A nanobody against the loop surface of plastocyanin

The surface at issue lies on plastocyanin from the fern Dryopteris crassirhizoma, a small copper protein that carries electrons in photosynthesis. It is made almost entirely of loops, with acidic, small polar and hydrophobic side chains close together.

The target sequence: AKVEVGDEVGNFKFYPDSITVSAGEAVEFTLVGETGHNIVFDIPAGAPGTVASELKAASMDENDLLSEDEPSFKAKVSTPGTYTFYCTPHKSANMKGTLTVK

The binder was a nanobody of 118 residues, which began as: QVQLVETGGGLVQAGGSLRLSCATSGFSFRFRMLGWYRQAPGKERELVASIFDPDYIIYADSVKGRFTISRDNAKNTISLEMNSLKPDDTAVYYCNIRGGIRGRDDNWGQGTQVTVSS

The two are predicted to dock like this:
């Protein structure tokens, strides 16, 4: 699956912002436009440690951003469920998405 | 090669002001969160202020209202305007990319000393 992160006019959005994949299927996030963004998964309260670790591994470091030099990031989540992700500097502007793993 | 060079430190009396500058090169400046850090003797280095875009600015509680971080994308610099300085602000000040590049400490410069006397 592929997701564009941002756009050429500067909106703080993921395109698409709702994605459904099979367990372990890669999601490739690719930067678009002139603004840096990242992808960080929320860890649900009470998540099993294995799921929390999986979501952490599927996330960028909160201090890191996609850039023209490093424009892509691949995430994989194998445990079925519905997970949310966001862009750290733009979370308050609702730059969020949903990944459903079957 | 990533480089970050700090200038503008000095000796100032309490209540005074200083403006620090950070010249950067070797990375995609507009696409990185940048910050000012400080290290006082016997303490760990701490984040003082961070900036990404005009709307994502973070300050340490101890400097809110007194320090202002800014960035100049044309010059690839960030600045720290420090007002109402206190002796507790005495430290070596550094700039760096938040989180570093790949977690490496080799991007730290020599820093610039700020000394605030009473």

Both chains are numbered sequentially, without an antibody numbering scheme, and CDR1, CDR2 and CDR3 are the binder's variable loops. Every structure and outcome here came from computation rather than measurement. Each mutant was built on the best design so far and compared with it, beginning with a starting design that had no reliable placement on the target.

The first mutant was G99D, which gave a flexible glycine in CDR3 an acidic side chain. The glycine had no dependable contacts. The mutation was predicted to be harmful and was dropped. The binder remained unplaced, though one might guess that an acidic surface would repel added negative charge.

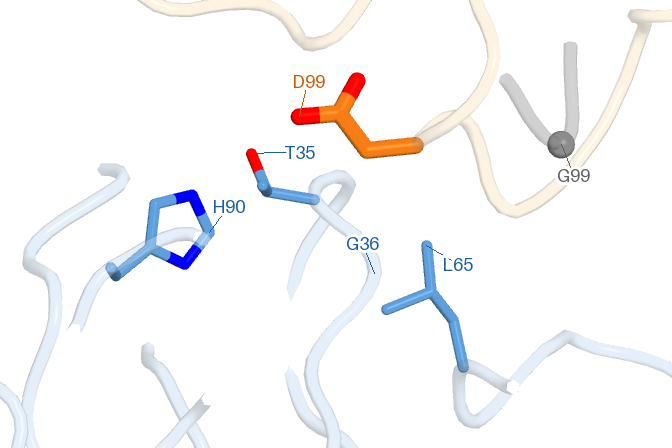
G99D, with the old binder overlaid on the new pose, shows the old residue in gray, the new in orange, and target Thr35, Gly36, Leu65 and His90 in blue. These views use one predicted model apiece and draw its polar contacts as dashes; the description keeps to bonds found in a majority of the models.

F31E+Y56W replaced a phenylalanine in CDR1 with glutamate and enlarged a tyrosine in CDR2, neither of which had known partners. The pair was computed to be unfavorable and was not kept. With no trustworthy pose, the loss could not be traced to either mutation.

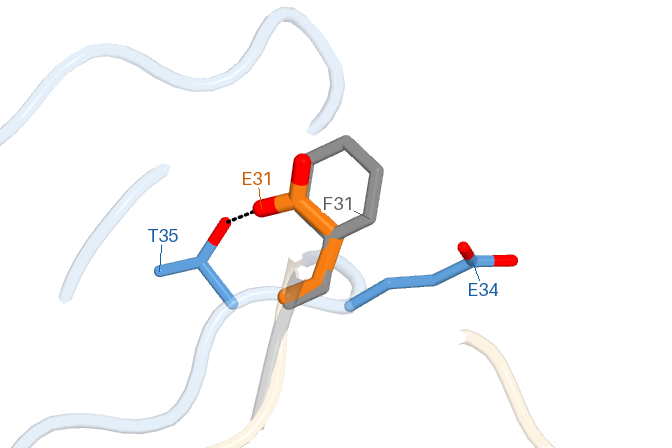
F31E near target Glu34 and Thr35, with the old binder overlaid on the new pose.

R30T+R32N exchanged two CDR1 arginines, also without established contacts, for small polar residues. This was predicted to be harmful, and both arginines stayed. The binder still had no settled position, so the cost of shedding positive charge near an acidic target was only a possible explanation.

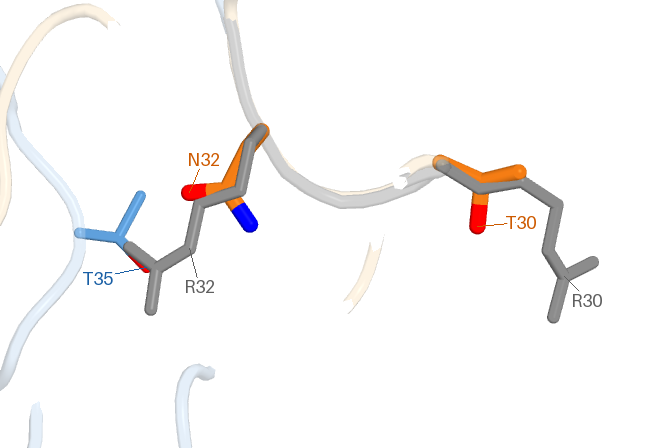
R30T+R32N near target Thr35, with the old binder superimposed on the new pose.

R32W changed just the second of those arginines, to the largest aromatic side chain. The computed effect was unfavorable, and the mutant was set aside. No convincing complex formed that could explain why.

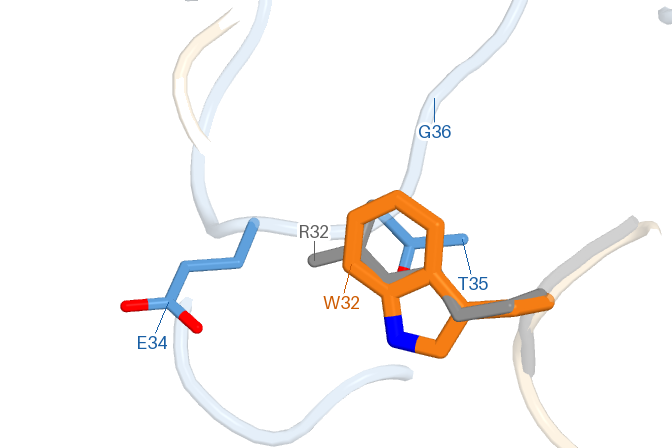
R32W near target Glu34, Thr35 and Gly36, with the old binder overlaid on the new pose.

R98Y put an aromatic ring in CDR3, in place of another arginine with no assigned partner. It was predicted to be harmful and was discarded. Again the pose was too uncertain to supply a reason.

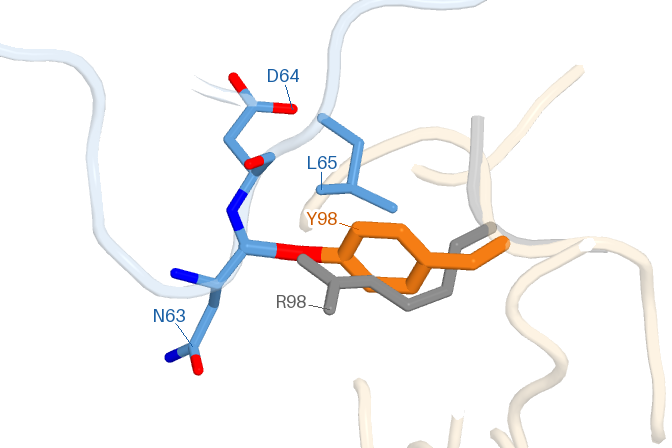
R98Y near target Asn63, Asp64 and Leu65, with the old binder superimposed on the new pose.

F52Y+P54G+D105R added a hydroxyl and removed a proline in CDR2, and reversed a charge in CDR3. None of the old residues had reliable contacts. The combination was predicted to be helpful and became the best design so far. The binder now had a defined pose, in which its Tyr52 packed against the target's Gly36, Leu65, Pro89 and His90 and hydrogen-bonded to the Gly36 backbone. Tyrosine suits such a site, offering a ring to nonpolar neighbors and a hydroxyl to exposed backbone. The binder's Gly54 and Arg105 made no steady contact, but could have acted through loop shape or charge, so the credit could not be divided.

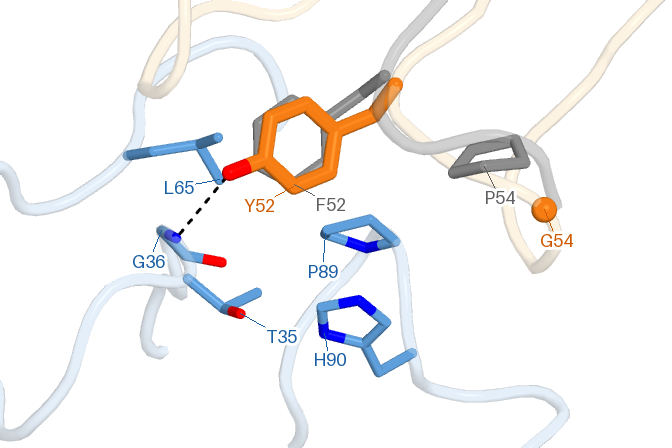
F52Y+P54G with target Thr35, Gly36, Leu65, Pro89 and His90.

R98L replaced a CDR3 arginine that, in this pose, lay against the target's Asn63 and hydrogen-bonded to it. The mutation was computed to be favorable and was carried forward. Leucine kept the packing without the hydrogen bond, and a salt bridge between the binder's Arg32 and the target's Asp64 also disappeared. The contacts did not explain the gain, though a compact, uncharged side chain may simply have fitted more easily.

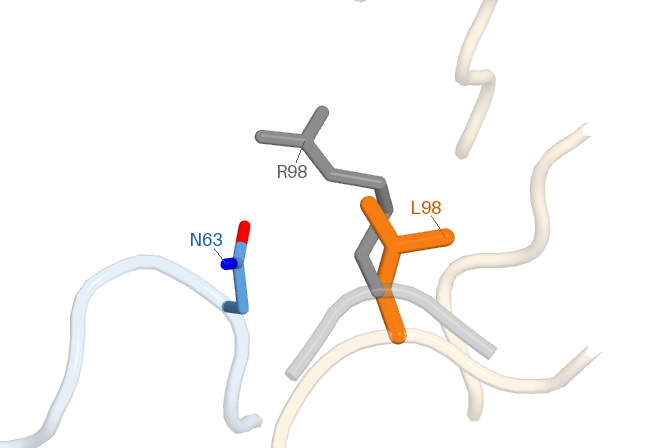
R98L beside target Asn63.

R32Y+I58K changed a CDR1 arginine that only grazed the target's Leu65 and a CDR2 isoleucine with no lasting target contact. Together they were predicted to be very helpful, and both entered the best design so far. The binder's Tyr32 rested on the target's Ser67, while its Lys58 had no steady partner. Elsewhere, the binder's Tyr52 gained packing on target Thr35, its Gly99 formed a backbone-to-backbone hydrogen bond with target Asn63, and its Arg102 made a salt bridge with target Asp69. Its Phe31 lost contact with target Gly36. The loops seemed to have seated better as a group, although neither mutation was tested alone.

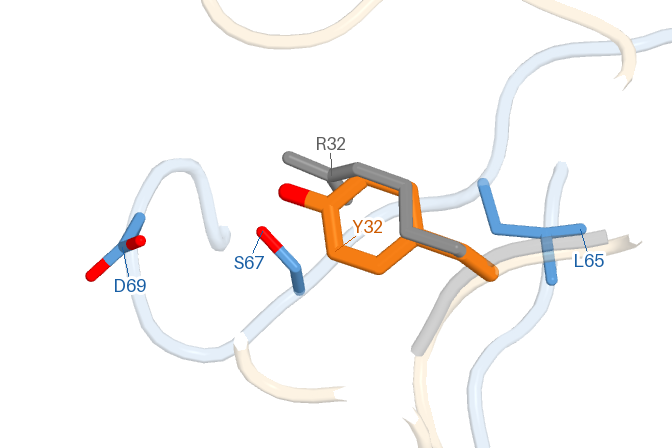
R32Y with target Leu65, Ser67 and Asp69.

L98R restored the original arginine in this new setting, where leucine was packed on the target's Asn63. The reversal was computed to be unfavorable, so leucine stayed. Arginine kept the packing and regained its hydrogen bond to that asparagine. Leucine had now been preferred in two backgrounds, a reminder that an extra hydrogen bond need not repay the cost of accommodating a long, charged side chain.

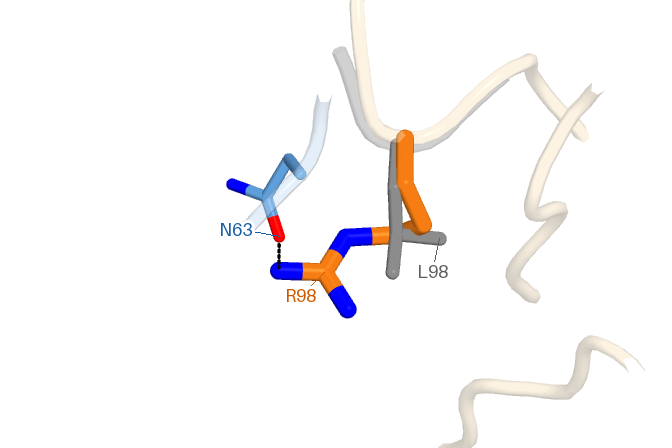
L98R beside target Asn63.

Y52V+D53E+Y56P rewrote much of CDR2. The binder's Tyr52 had been packing on target Thr35, Leu65, Pro89 and His90 and bonding to the backbone of target Gly36. Its Asp53 had hydrogen-bonded to target His90, and its Tyr56 had covered target Thr88 and Pro89. The mutant was predicted to be severely harmful and was rejected. The defined pose vanished. Removing two rings, lengthening the acid and constraining the backbone with proline could each have contributed.

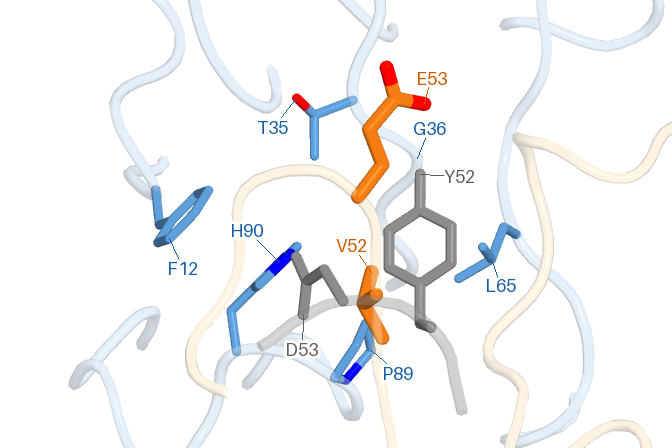
Y52V+D53E with target Phe12, Thr35, Gly36, Leu65, Pro89 and His90.

F31Q+Y32F+L98A altered CDR1 and CDR3 together. The binder's Phe31 had lain across the target's Leu31, Glu34, Thr35, Ser67 and Glu68, its Tyr32 on target Ser67, and its Leu98 on target Asn63. The computed result was strongly unfavorable, and none of these mutations survived. The binder could no longer be placed with confidence. Losing the broadly packed phenylalanine was a plausible cause, but the missing hydroxyl and the shortened leucine could not be excluded.

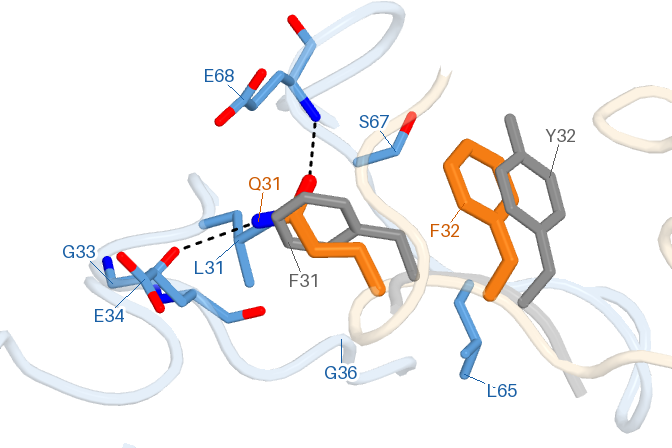
F31Q+Y32F with target Leu31, Gly33, Glu34, Gly36, Leu65, Ser67 and Glu68.

S28G+Y56R removed a CDR1 serine that touched and hydrogen-bonded to the target's Glu68, along with the CDR2 tyrosine on the target's Thr88 and Pro89. This pair was predicted to be very harmful and was abandoned. No reliable pose remained. Glycine has no hydroxyl to offer a carboxylate, and arginine may cover a proline less well than a ring does, so either loss might have mattered.

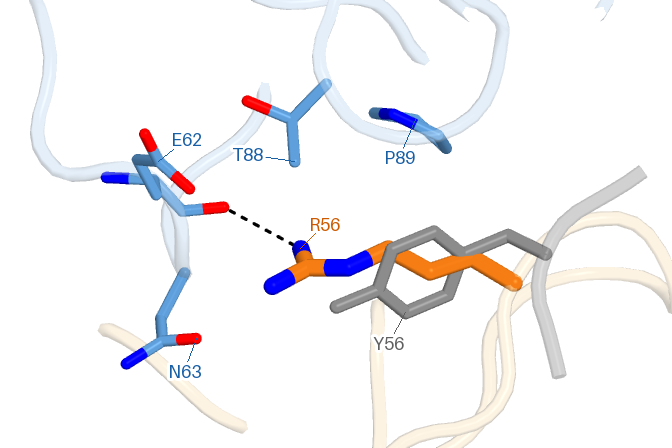
Y56R with target Glu62, Asn63, Thr88 and Pro89.

G100S added a small side chain to a CDR3 glycine whose backbone hydrogen-bonded to the target's Asp64. The mutation was predicted to be harmless, but it brought no clear gain and glycine was retained. Serine made the same bond, presumably because a main-chain interaction can tolerate a small addition beside it.

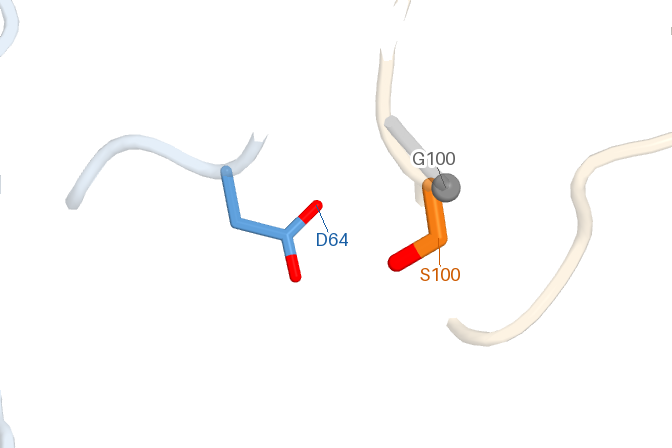
G100S beside target Asp64.

Y52F removed only the hydroxyl of the CDR2 tyrosine, which packed among the target's Thr35, Leu65, Pro89 and His90 and bonded to the backbone of target Gly36. This was computed to be unfavorable, and tyrosine kept its place. Phenylalanine touched all of those residues but could not form the hydrogen bond. With the packing preserved, the comparison suggested that the hydroxyl itself contributed to predicted binding.

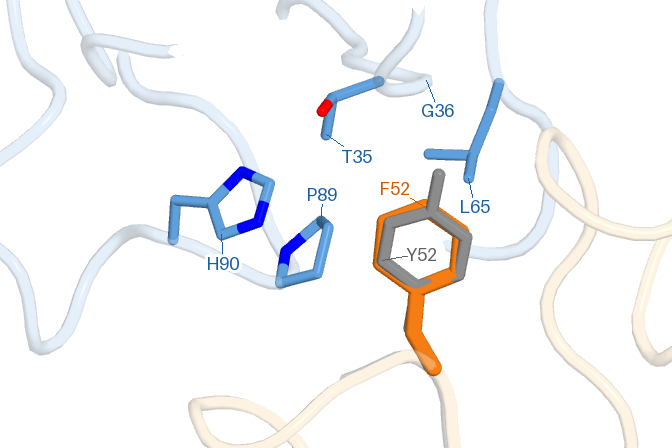
Y52F with target Thr35, Gly36, Leu65, Pro89 and His90.

Y32I put a branched aliphatic side chain in place of the CDR1 tyrosine resting on the target's Ser67. On its own, it was predicted to be highly harmful, and it was not adopted. The binder lost its settled pose. Tyrosine evidently did more than its modest contact implied, perhaps by supporting the neighboring loops. Since tryptophan had not helped here in the starting design, an aromatic ring alone was no guarantee.

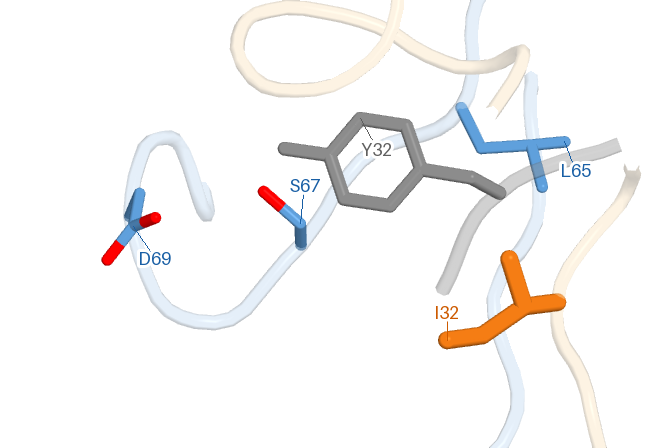
Y32I with target Leu65, Ser67 and Asp69.

D55E lengthened a CDR2 aspartate that had a backbone hydrogen bond with the target's Ser92. The computed effect was roughly neutral, and aspartate stayed. Glutamate gave up that bond and instead packed against the target's Phe12, His90 and Ala93. The new packing may have about offset the loss.

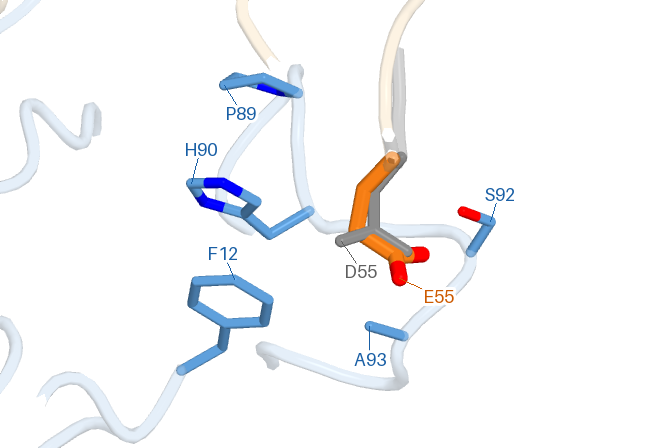
D55E with target Phe12, Pro89, His90, Ser92 and Ala93.

F31Y+Y52F+D53T added a hydroxyl to the CDR1 phenylalanine spanning the target's Leu31, Glu34, Thr35, Ser67 and Glu68. It also removed the CDR2 hydroxyl bonded to target Gly36 and the aspartate bonded to target His90. The set was computed to be strongly unfavorable and was dropped. The pose shifted. The binder's Tyr31 kept the packing and gained a hydrogen bond to the backbone of target Gly33, but its Phe52 lost the Gly36 bond and its contacts with target Thr35 and His90, and its Thr53 had no steady partner. The damage exceeded that of Y52F alone, which pointed to the lost aspartate without clearing the new tyrosine.

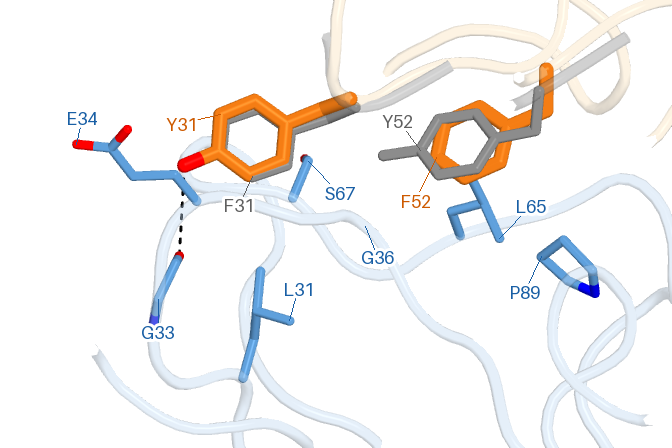
F31Y+Y52F with target Leu31, Gly33, Glu34, Gly36, Leu65, Ser67 and Pro89.

M33F exchanged a flexible CDR1 methionine, packed on the target's Asn63 and Leu65, for a rigid ring. The prediction was of a very harmful change, and methionine remained. Phenylalanine kept those contacts and also reached the target's Pro89, so lost contacts were not the explanation. The ring may have crowded a space to which methionine could adapt.

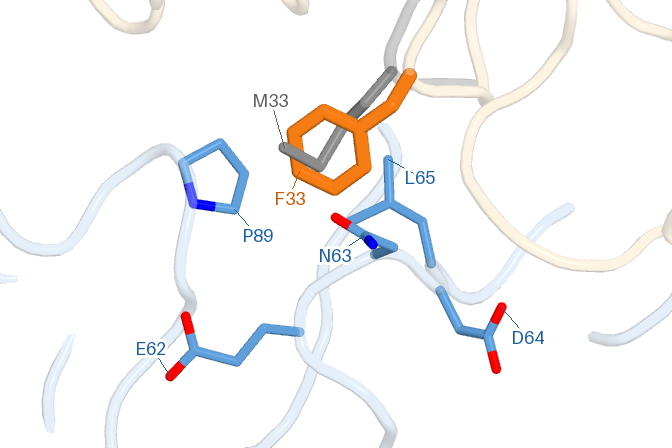
M33F with target Glu62, Asn63, Asp64, Leu65 and Pro89.

The best design overall therefore carried R32Y+F52Y+P54G+I58K+R98L+D105R. It had a confidently modelled interface and was predicted to be far better than the start.

Its sequence: QVQLVETGGGLVQAGGSLRLSCATSGFSFRFYMLGWYRQAPGKERELVASIYDGDYIKYADSVKGRFTISRDNAKNTISLEMNSLKPDDTAVYYCNILGGIRGRRDNWGQGTQVTVSS

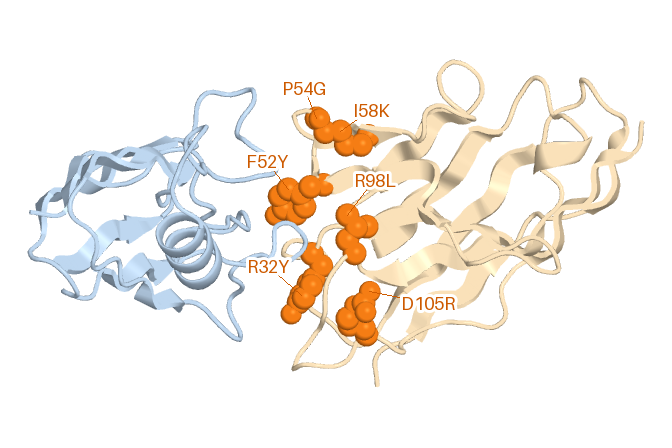
The whole final complex, with the target in pale blue, the binder in pale orange, and side chains that differ from the start as orange spheres.

For this target, the predictions favored tyrosine at binder position 52, with its ring against target Leu65, Pro89 and His90 and its hydroxyl on the backbone of target Gly36. They also favored tyrosine at binder position 32 over target Ser67, flexible methionine at 33 against target Asn63 and Leu65, and leucine rather than arginine at 98 beside target Asn63. The binder's Phe31, across the patch around target Thr35, and Tyr56, on target Thr88 and Pro89, looked worth preserving, although they were only changed alongside other residues.

Polar contacts completed the modelled interface: binder Ser28 with target Glu68, binder Asp53 with target His90, and binder Arg30 and Arg102 with target Glu34 and Asp69. The binder's Gly99 and Gly100 offered their backbone to target Asn63 and Asp64. There was room for serine at binder position 100 and glutamate at 55. The predictions argued against stripping the hydroxyl from binder Tyr52, putting isoleucine at 32 or a bulky ring at 33, and assuming that an added contact makes a better design.